# Nanobody substitutions against the Ig-like domain of human Protein turtle homolog B

Target sequence: PTFTETPPQYIEAKEGGSITMTCTAFGNPKPIVTWLKEGTLLGASGKYQVSDGSLTVTSVSREDRGAYTCRAYSIQGEAVHTTHLLVQ

Starting nanobody, numbered sequentially like the target: QVQLQESGGGLVQAGGSLRLSCAASGSTFGIAIMGWYRQAPGKEREQVAGITSGGSSNYADSVKGRFTISRDNDTVYLQMNSLKPEDTAVYYCAAGKRPSPYSTEFEAYWGQGTQVTVSS

Backbone model:
């Protein structure tokens, strides 16, 4: 699979705000997109909203800084992209 | 080497249900994704559903809400509800295996296929 849209290498958010990072993947078969923070798979929660290649981090705090990786999977392979969240 | 064995296919009336199973055996370490594909006569093979080793899944639009993919270790299941004649096809299990920790291209493995026939 390949990405047709990815976040910048660095993205900034203000403390207390929300930020959405989007990875759009293309491929045949249709890829599965997942998000990880520093290697840990993220699921839907009050902090994280994960939908169709988008990850939203709510109530951003300094603890949310770090590397966020999206992965696109198909039986033919994977693509990965890492974005670093900076908190102001 | 990965061996994939499907089971659970058959003949069912429209509106009915079937559950397909696919067991992976052999060198299953490194399987990153498994899924179900189908091919109807005169049509191209299409993905029905996929599931990653971490449990994330997706579905073709034509089966959303009716089919559920699940996984238990190296066995993947497809619960097919509210079956329609359009779902008639040979269903194949497939797996994508990472040949090394750093590879982004996977080795693809396929089962022999199991026939699903939905009568009107």
């Amino acid at each position: 699979p390949t990405f047709t849209e990815t976040p910048p290498q660095y993205i900034e958010a203000k403390e207390g705000g929300s930020i959405t990072m989007t990875c759009t993947a293309f491929g045949n078969p249709k890829p599965i997109v997942t998000w990880l923070k520093e290697g840990t798979l993220l699921g839907a929660s009050g902090k994280y909203q994960v939908s169709d290649g988008s990850l939203t981090v709510t109530s951003v705090s300094r603890e949310d800084r770090g590397a966020y990786t999206c992965r696109a999977y198909s039986i033919q392979g994977e693509a990965v992209h890492t974005t670093h969240l900076l908190v102001q | 080497q990965v061996q994939l064995q499907e089971s659970g296919g058959g003949l069912v009336q429209a509106g009915g249900s079937l559950r397909l199973s696919c067991a992976a055996s052999g060198s299953t370490f490194g399987i990153a994704i498994m899924g179900w594909y189908r091919q109807a006569p005169g049509k191209e093979r299409e993905q029905v559903a996929g599931i990653t080793s971490g449990g994330s899944s997706n579905y073709a639009d034509s089966v959303k809400g009716r089919f559920t993919i699940s996984r238990d270790n190296d066995t993947v299941y497809l619960q097919m509800n509210s079956l329609k004649p359009e779902d008639t096809a040979v269903y194949y299990c497939a797996a994508g295996k990472r040949p090394s920790p750093y590879s982004t291209e996977f080795e693809a493995y396929w089962g022999q296929g199991t026939q699903v026939t939905v009568s009107s």

All structures and binding effects here were computed, not measured.

## Variant 1: I33T, F106S

Binder Ile33 in CDR1 had packed against target Ile32 and Tyr73 to Ile75. Binder Phe106 in CDR3 had lain along target Tyr73 and Ile75 to Glu78, with a backbone hydrogen bond to Gln76. According to the model, the pair likely diminished binding severely. No reliable pose emerged, perhaps because small polar side chains could not cover this partly hydrophobic surface.

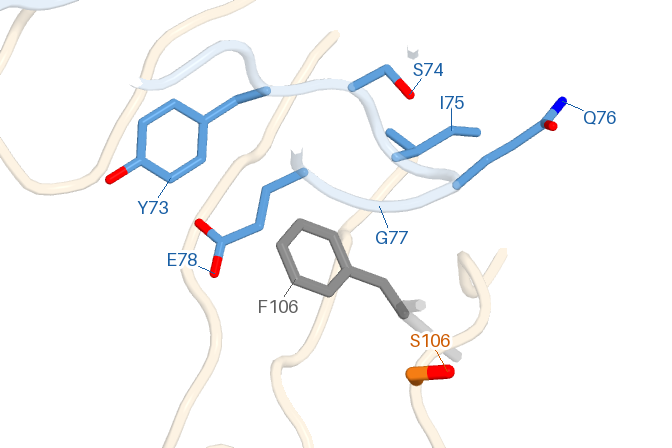
F106S on the earlier pose near target Tyr73 to Glu78, with the old side chain gray, the new one orange and target residues blue. The close-ups each come from a single predicted structure, whose polar contacts are dashed; the text counts only contacts that most of the models share.

## Variant 2: N58F, A95V, Y102G

In CDR2, Asn58 had touched target Ile32 and hydrogen-bonded to the target's Lys30 backbone. In CDR3, Ala95 had grazed target Ile75, while Tyr102 had no lasting contact. With these substitutions, predicted affinity was gained, giving a new running best.

The pose shifted. Phe58 packed against target Ile32 and Tyr73, and binder framework residues Tyr37 and Gln47 hydrogen-bonded to the backbone of target Ile75 and Tyr73, respectively. An aromatic ring plausibly suited that patch, though its contribution was not isolated.

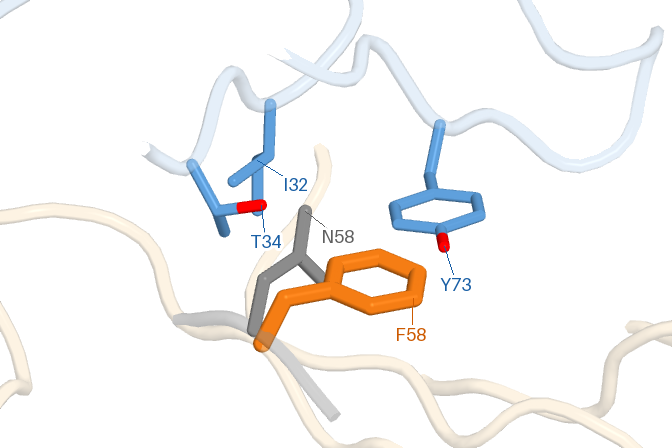
N58F near target Ile32, Thr34 and Tyr73, with the old binder on the new pose.

## Variant 3: T52A, S103V, T104L

Thr52 in CDR2 had rested on target Tyr73. In CDR3, Ser103 had brushed target Glu78, and Thr104 had packed against it with a backbone-to-backbone hydrogen bond. The substitutions made the binder a much worse match in the prediction. Ala52 and Leu104 kept those contacts, but Val103 had no stable contact and binder Gln47 lost its hydrogen bond. That hardly explained so large a drop.

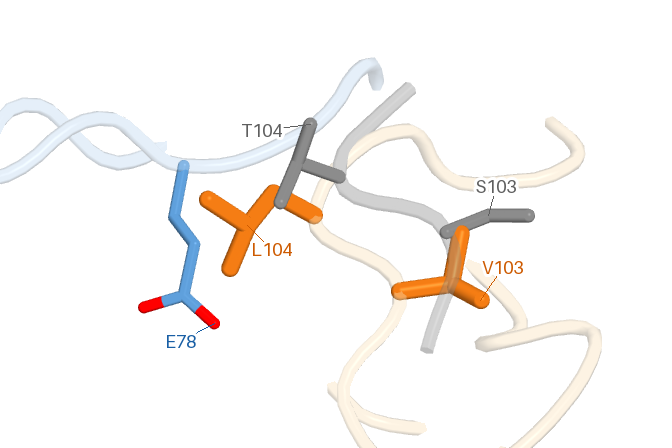
T104L and S103V near target Glu78.

## Variant 4: T52Y, A108R

Thr52 had sat against target Tyr73, and Ala108 in CDR3 against target Ile75. The pair appeared highly detrimental to predicted binding. The model found no dependable pose, possibly because the much larger side chains crowded the interface.

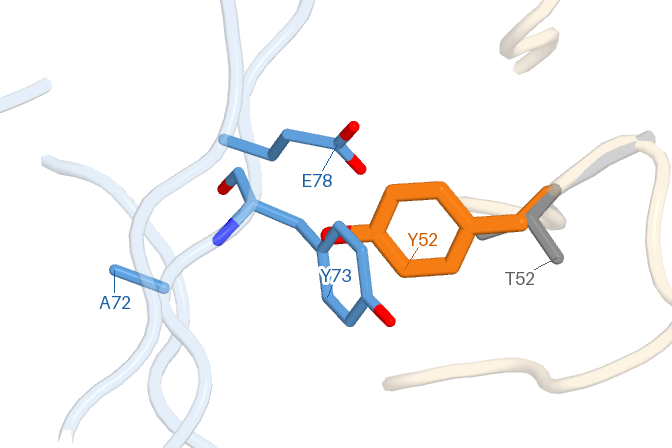
T52Y on the earlier pose near target Ala72, Tyr73 and Glu78.

## Variant 5: I33V, S57I, T104K

Ile33 had contacted target Tyr73, Ser57 in CDR2 had skimmed target Leu41, and Thr104 had paired with target Glu78. The variant was predicted to perform worse than the running best. Val33 touched target Ile75 instead, Ile57 had no steady partner, and Lys104 added a salt bridge to target Glu78. An attractive charge pair was evidently not enough to carry this combination.

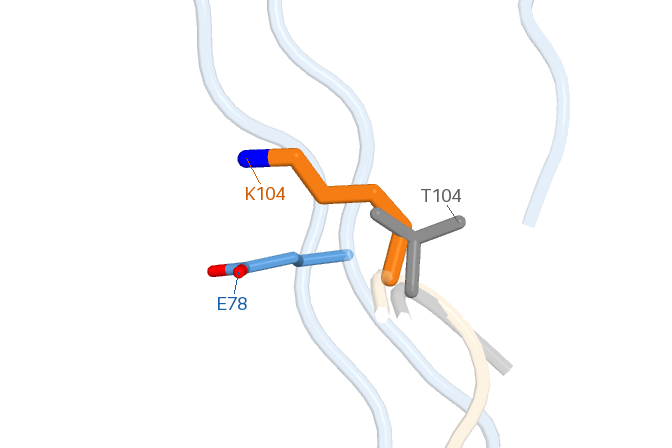
T104K beside target Glu78.

## Variant 6: S57I, G96N, S103H, A108S

Ser57, Gly96 and Ser103 had lightly touched target Leu41, Ile75 and Glu78, respectively, and Ala108 had packed on target Ile75. By the model's account, this set likely weakened binding greatly. No convincing pose formed. Replacing Gly96 may have strained CDR3, but no single cause could be identified.

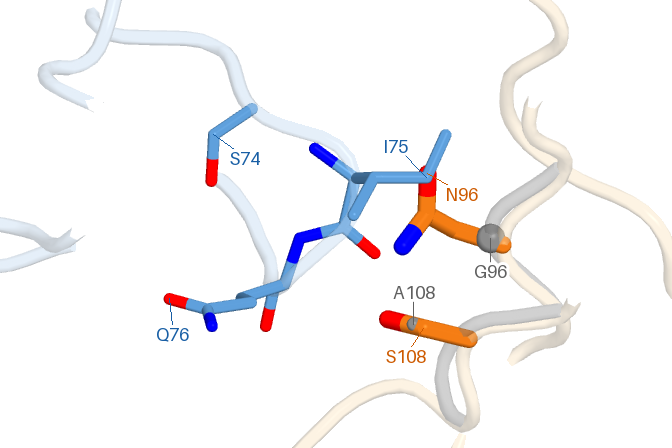
G96N and A108S on the earlier pose near target Ser74, Ile75 and Gln76.

## Variant 7: S56R, T104N

Ser56 in CDR2 had made no regular contact, while Thr104 had packed and hydrogen-bonded against target Glu78. As a result of the pair, computed affinity rose, and this became the running best. Arg56 just reached target Leu36, Gly39 and Tyr73, and Asn104 kept the backbone bond. Arginine's reach may have helped, though such faint contacts explained little.

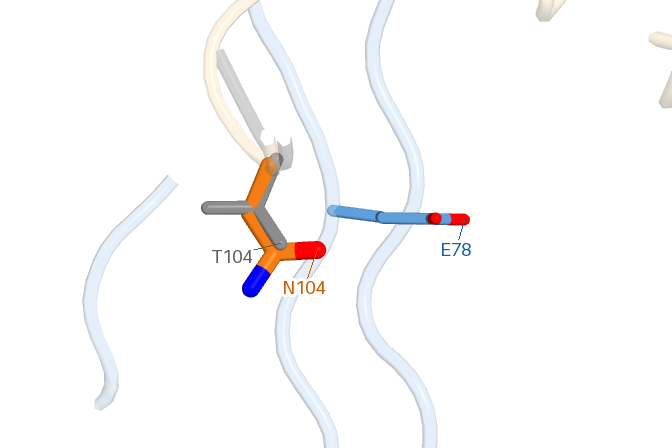
T104N beside target Glu78.

## Variant 8: F58Y, V95P, G96A, F106M

Phe58 had covered target Ile32 and Tyr73, Val95 and Gly96 had grazed target Ile75, and Phe106 had lined target Ile75 to Glu78. These changes made the nanobody a far poorer predicted binder. It had no credible pose. Proline may have distorted the base of CDR3, or methionine may have been a poor stand-in for a flat ring.

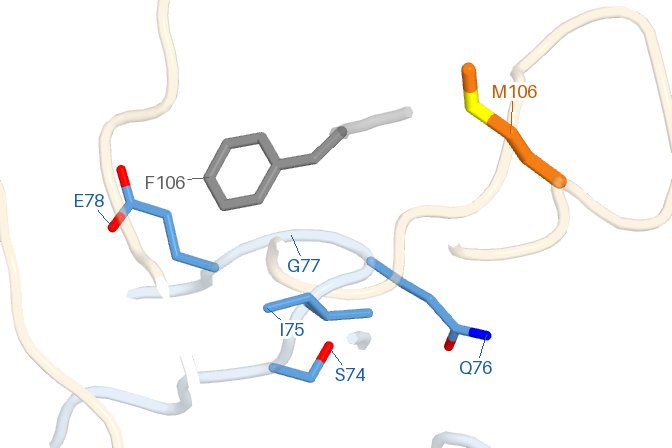
F106M on the earlier pose near target Ser74 to Glu78.

## Variant 9: F106Y, A108S

Phe106 had run along target Ile75 to Glu78, and Ala108 had been just touching target Ile75. The pair appeared inconsequential for predicted binding and was not kept. Tyr106 preserved the packing and added a hydrogen bond to target Glu78, while Ser108 packed on target Ile75. Binder Arg98 lost its salt bridge to target Glu78, so gains and losses may have cancelled.

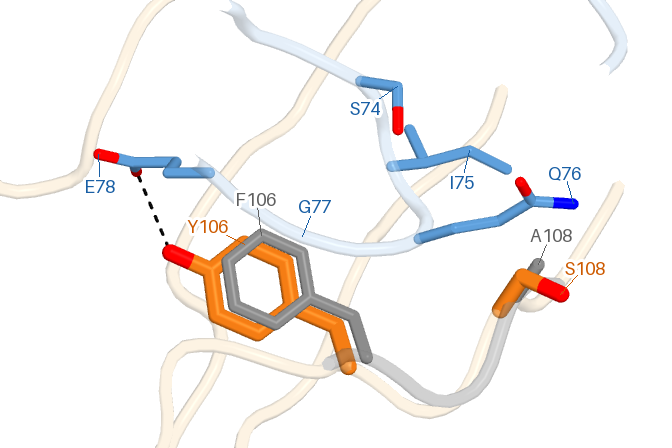
F106Y and A108S near target Ser74 to Glu78.

## Variant 10: Y59F, V95A, P99L, F106Y

Tyr59 in CDR2 had brushed target Ile32 and Val95 target Ile75. Pro99 in CDR3 had lacked a steady contact, and Phe106 had lain along target Ile75 to Glu78. In the model, the variant outperformed the running best and replaced it.

Tyr106 again hydrogen-bonded to target Glu78, and the Arg98 salt bridge again disappeared. Binder Arg56 now packed on target Arg71 despite their like charges, binder Asp61 hydrogen-bonded to target Ser51, and binder Ala108 settled onto target Ile75. Since F106Y had brought no gain alongside A108S, this wider adjustment may have mattered more than the hydroxyl.

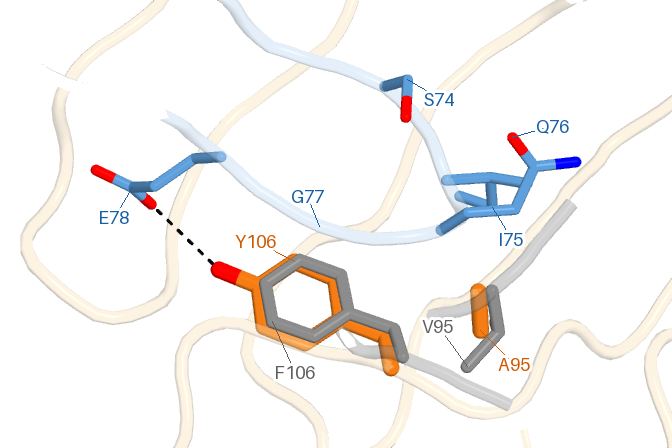
F106Y and V95A near target Ser74 to Glu78.

## Variant 11: I33Y, F58R, E105T, Y106M

Ile33 had packed on target Tyr73 and Ile75, and Phe58 on target Ile32 and Tyr73. In CDR3, Glu105 had skimmed target Gln76 and Gly77, and Tyr106 had lined the same loop. The model suggested that the set likely reduced binding.

The nanobody docked differently: Tyr33 and Met106 met target Thr4 and Phe26, Arg58 met target Glu5, and Thr105 hydrogen-bonded to target Lys30 and Asp52. Changing several hydrophobic anchors together probably undid the earlier fit.

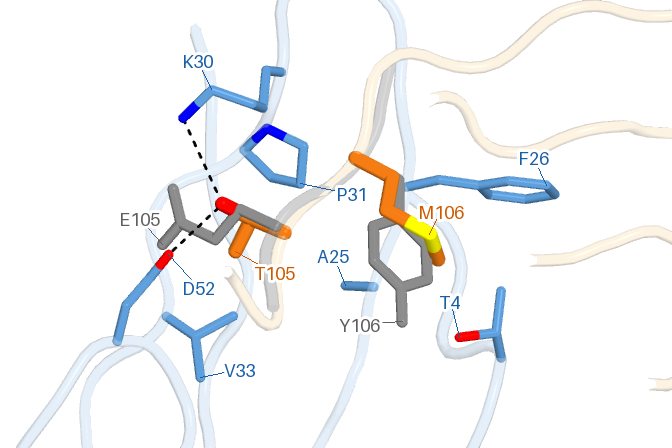
Y106M and E105T near target Thr4, Phe26, Lys30 and Asp52, with the old binder on the new pose.

## Variant 12: F58I, F59I, Y106F

Phe58 had rested on target Ile32 and Tyr73, Phe59 had grazed target Ile32, and Tyr106 had hydrogen-bonded to target Glu78. With these substitutions, much predicted affinity was lost. Both isoleucines kept the same partners and the Arg98 salt bridge returned, but the hydrogen bond from position 106 to target Glu78 vanished, as did binder contacts with target Arg71 and Ser51. Phe106 had served in earlier designs, so losing the CDR2 rings was the likelier cause.

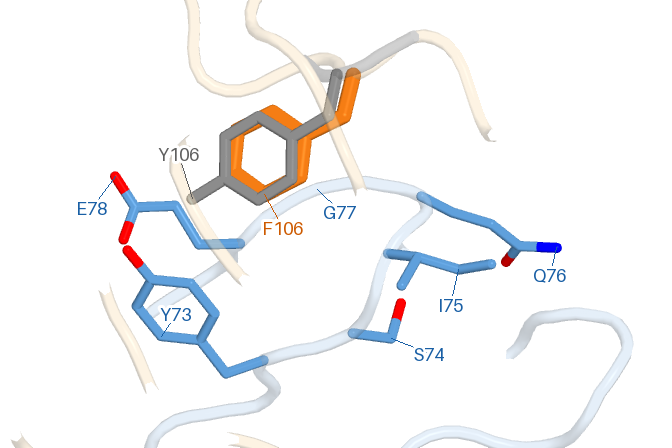
Y106F near target Tyr73 to Glu78.

## Variant 13: T52I, F58Y, F59R, E105Q

Thr52 and Phe58 had shared target Tyr73, Phe58 and Phe59 had touched target Ile32, and Glu105 had brushed target Gln76 and Gly77. The changes made the nanobody bind less well in the model. Each new residue kept its partners, but binder Arg45, Arg56 and Asp61 lost hold of target Pro29, Arg71 and Ser51, respectively. The altered CDR2 may have loosened the interface's edges.

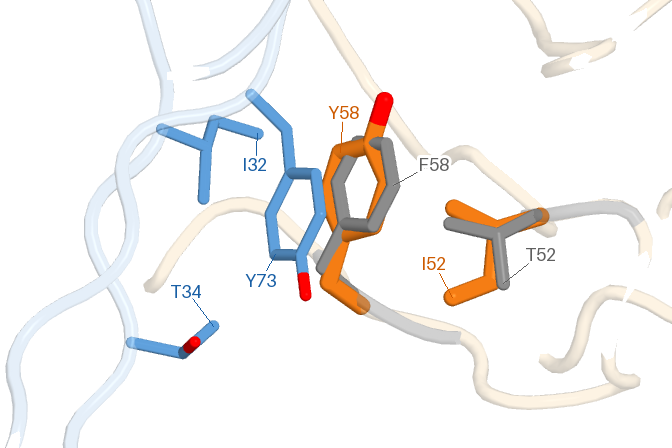
F58Y and T52I near target Ile32, Thr34 and Tyr73.

## Variant 14: A32V, R56S, F58N, Y106F

Ala32 in CDR1 had lacked a stable contact. Arg56 had leaned on target Arg71, Phe58 on target Ile32 and Tyr73, and Tyr106 on target Ile75 to Gly77. The set appeared very harmful to computed binding.

The pose shifted, with Val32 reaching target Tyr73 and Asn58 hydrogen-bonding to the backbone of target Lys30 and Pro31. Binder Tyr37 lost its hydrogen bond. Restoring the starting residues at 56, 58 and 106 probably surrendered earlier gains.

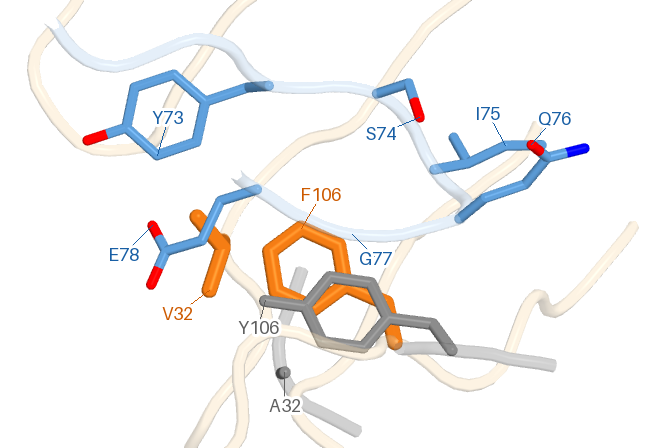
Y106F and A32V near target Tyr73 to Glu78.

## Variant 15: I33V, R56Y, A95V, Y106V

Ile33, Tyr106 and, faintly, Ala95 had all touched target Ile75, while Arg56 had contacted target Arg71. This variant was predicted to fall far short of the running best. No trustworthy pose was found. Val95 had been tolerated before, so suspicion fell on the others, especially the short valine replacing the ring at 106.

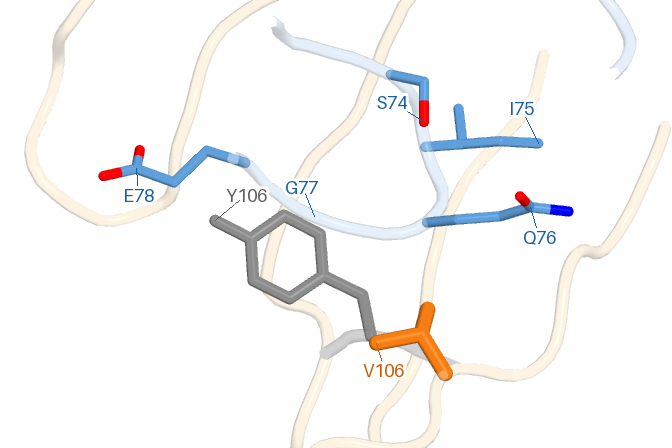
Y106V on the earlier pose near target Ser74 to Glu78.

## Variant 16: F58G, A94G, Y106W

Phe58 had covered target Ile32 and Tyr73, while Ala94 in CDR3 and Tyr106 had packed on target Ile75. From what the model said, the set likely impaired binding drastically. The complex had no reliable pose. The glycines removed packing surface, and tryptophan may have been too bulky.

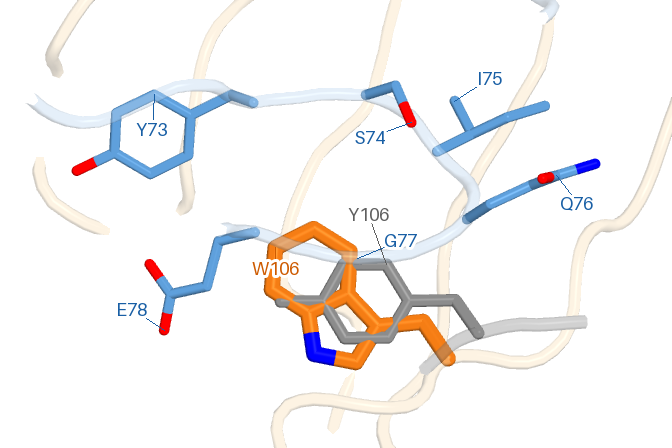
Y106W on the earlier pose near target Tyr73 to Glu78.

## Variant 17: R56T, F58N, S100G, A108D

Arg56 had packed on target Arg71, Phe58 on target Ile32 and Tyr73, and Ala108 on target Ile75. Ser100 in CDR3 had made no steady contact. Following these changes, modelled affinity fell sharply. Thr56 met target Ile32 and Thr34, Asn58 traded target Tyr73 for the Lys30 backbone, and binder Gln47 and Asp61 lost hydrogen bonds. Asp108 also put a charge against hydrophobic target Ile75, which was probably costly.

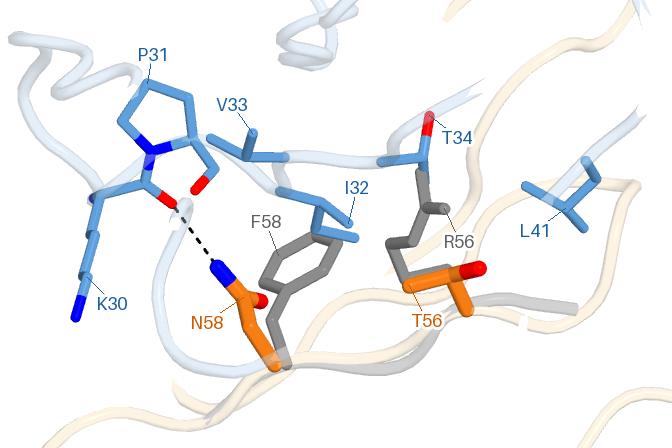
F58N and R56T near target Lys30, Ile32 and Thr34, with the old binder on the new pose.

## Variant 18: A95R, N104H

Ala95 had grazed target Ile75, and Asn104 had packed against target Glu78 with a backbone hydrogen bond. The pair made the nanobody a weaker predicted binder. Arg95 remained marginal and His104 added a hydrogen bond to target Glu78, but binder contacts with target Arg71 and Ser51 disappeared. The larger side chains may have nudged the binder away from them.

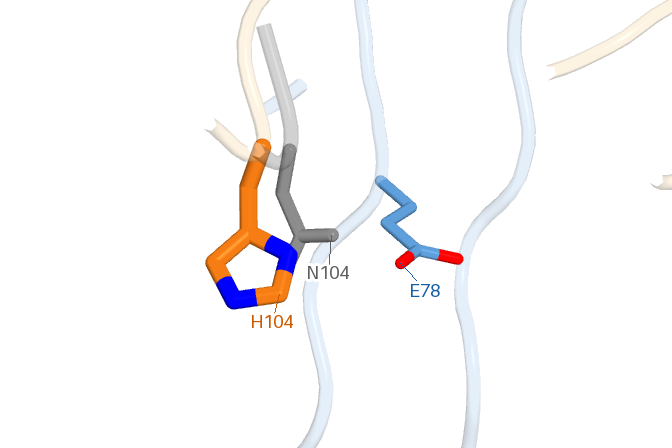
N104H beside target Glu78.

## The overall best and what the predictions favor

Variant 10 was best, carrying S56R, N58F, Y59F, P99L, Y102G, T104N and F106Y. It was predicted to bind far better than the start, with moderate confidence in its interface.

Final sequence: QVQLQESGGGLVQAGGSLRLSCAASGSTFGIAIMGWYRQAPGKEREQVAGITSGGRSFFADSVKGRFTISRDNDTVYLQMNSLKPEDTAVYYCAAGKRLSPGSNEYEAYWGQGTQVTVSS

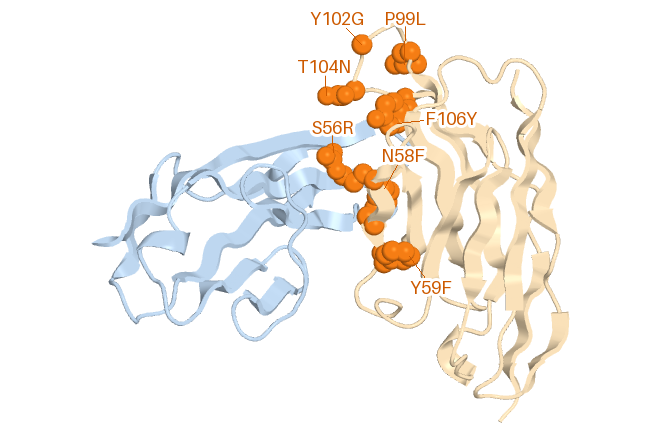
The final complex, with the target pale blue, the binder pale orange and side chains differing from the start as orange spheres.

The predictions favored hydrophobic cover for target Ile32, Tyr73 and Ile75. Binder Phe58 and a modestly sized Thr52 met target Tyr73, while binder Ile33, Tyr37, Trp110 and the small Ala94 and Ala108 surrounded target Ile75. Binder position 106 did best with phenylalanine or tyrosine along target Ile75 to Gly77. Backbone hydrogen bonds from binder positions 104 and 106 held target Glu78 and Gln76, and binder Arg56 and Asp61 reached target Arg71 and Ser51.

The predictions disfavored combinations that replaced Phe58, put anything but phenylalanine or tyrosine at 106, or placed a charge at 108. Extra polar bonds to target Glu78 did not reliably help. Because every variant combined substitutions, these preferences remain inferences.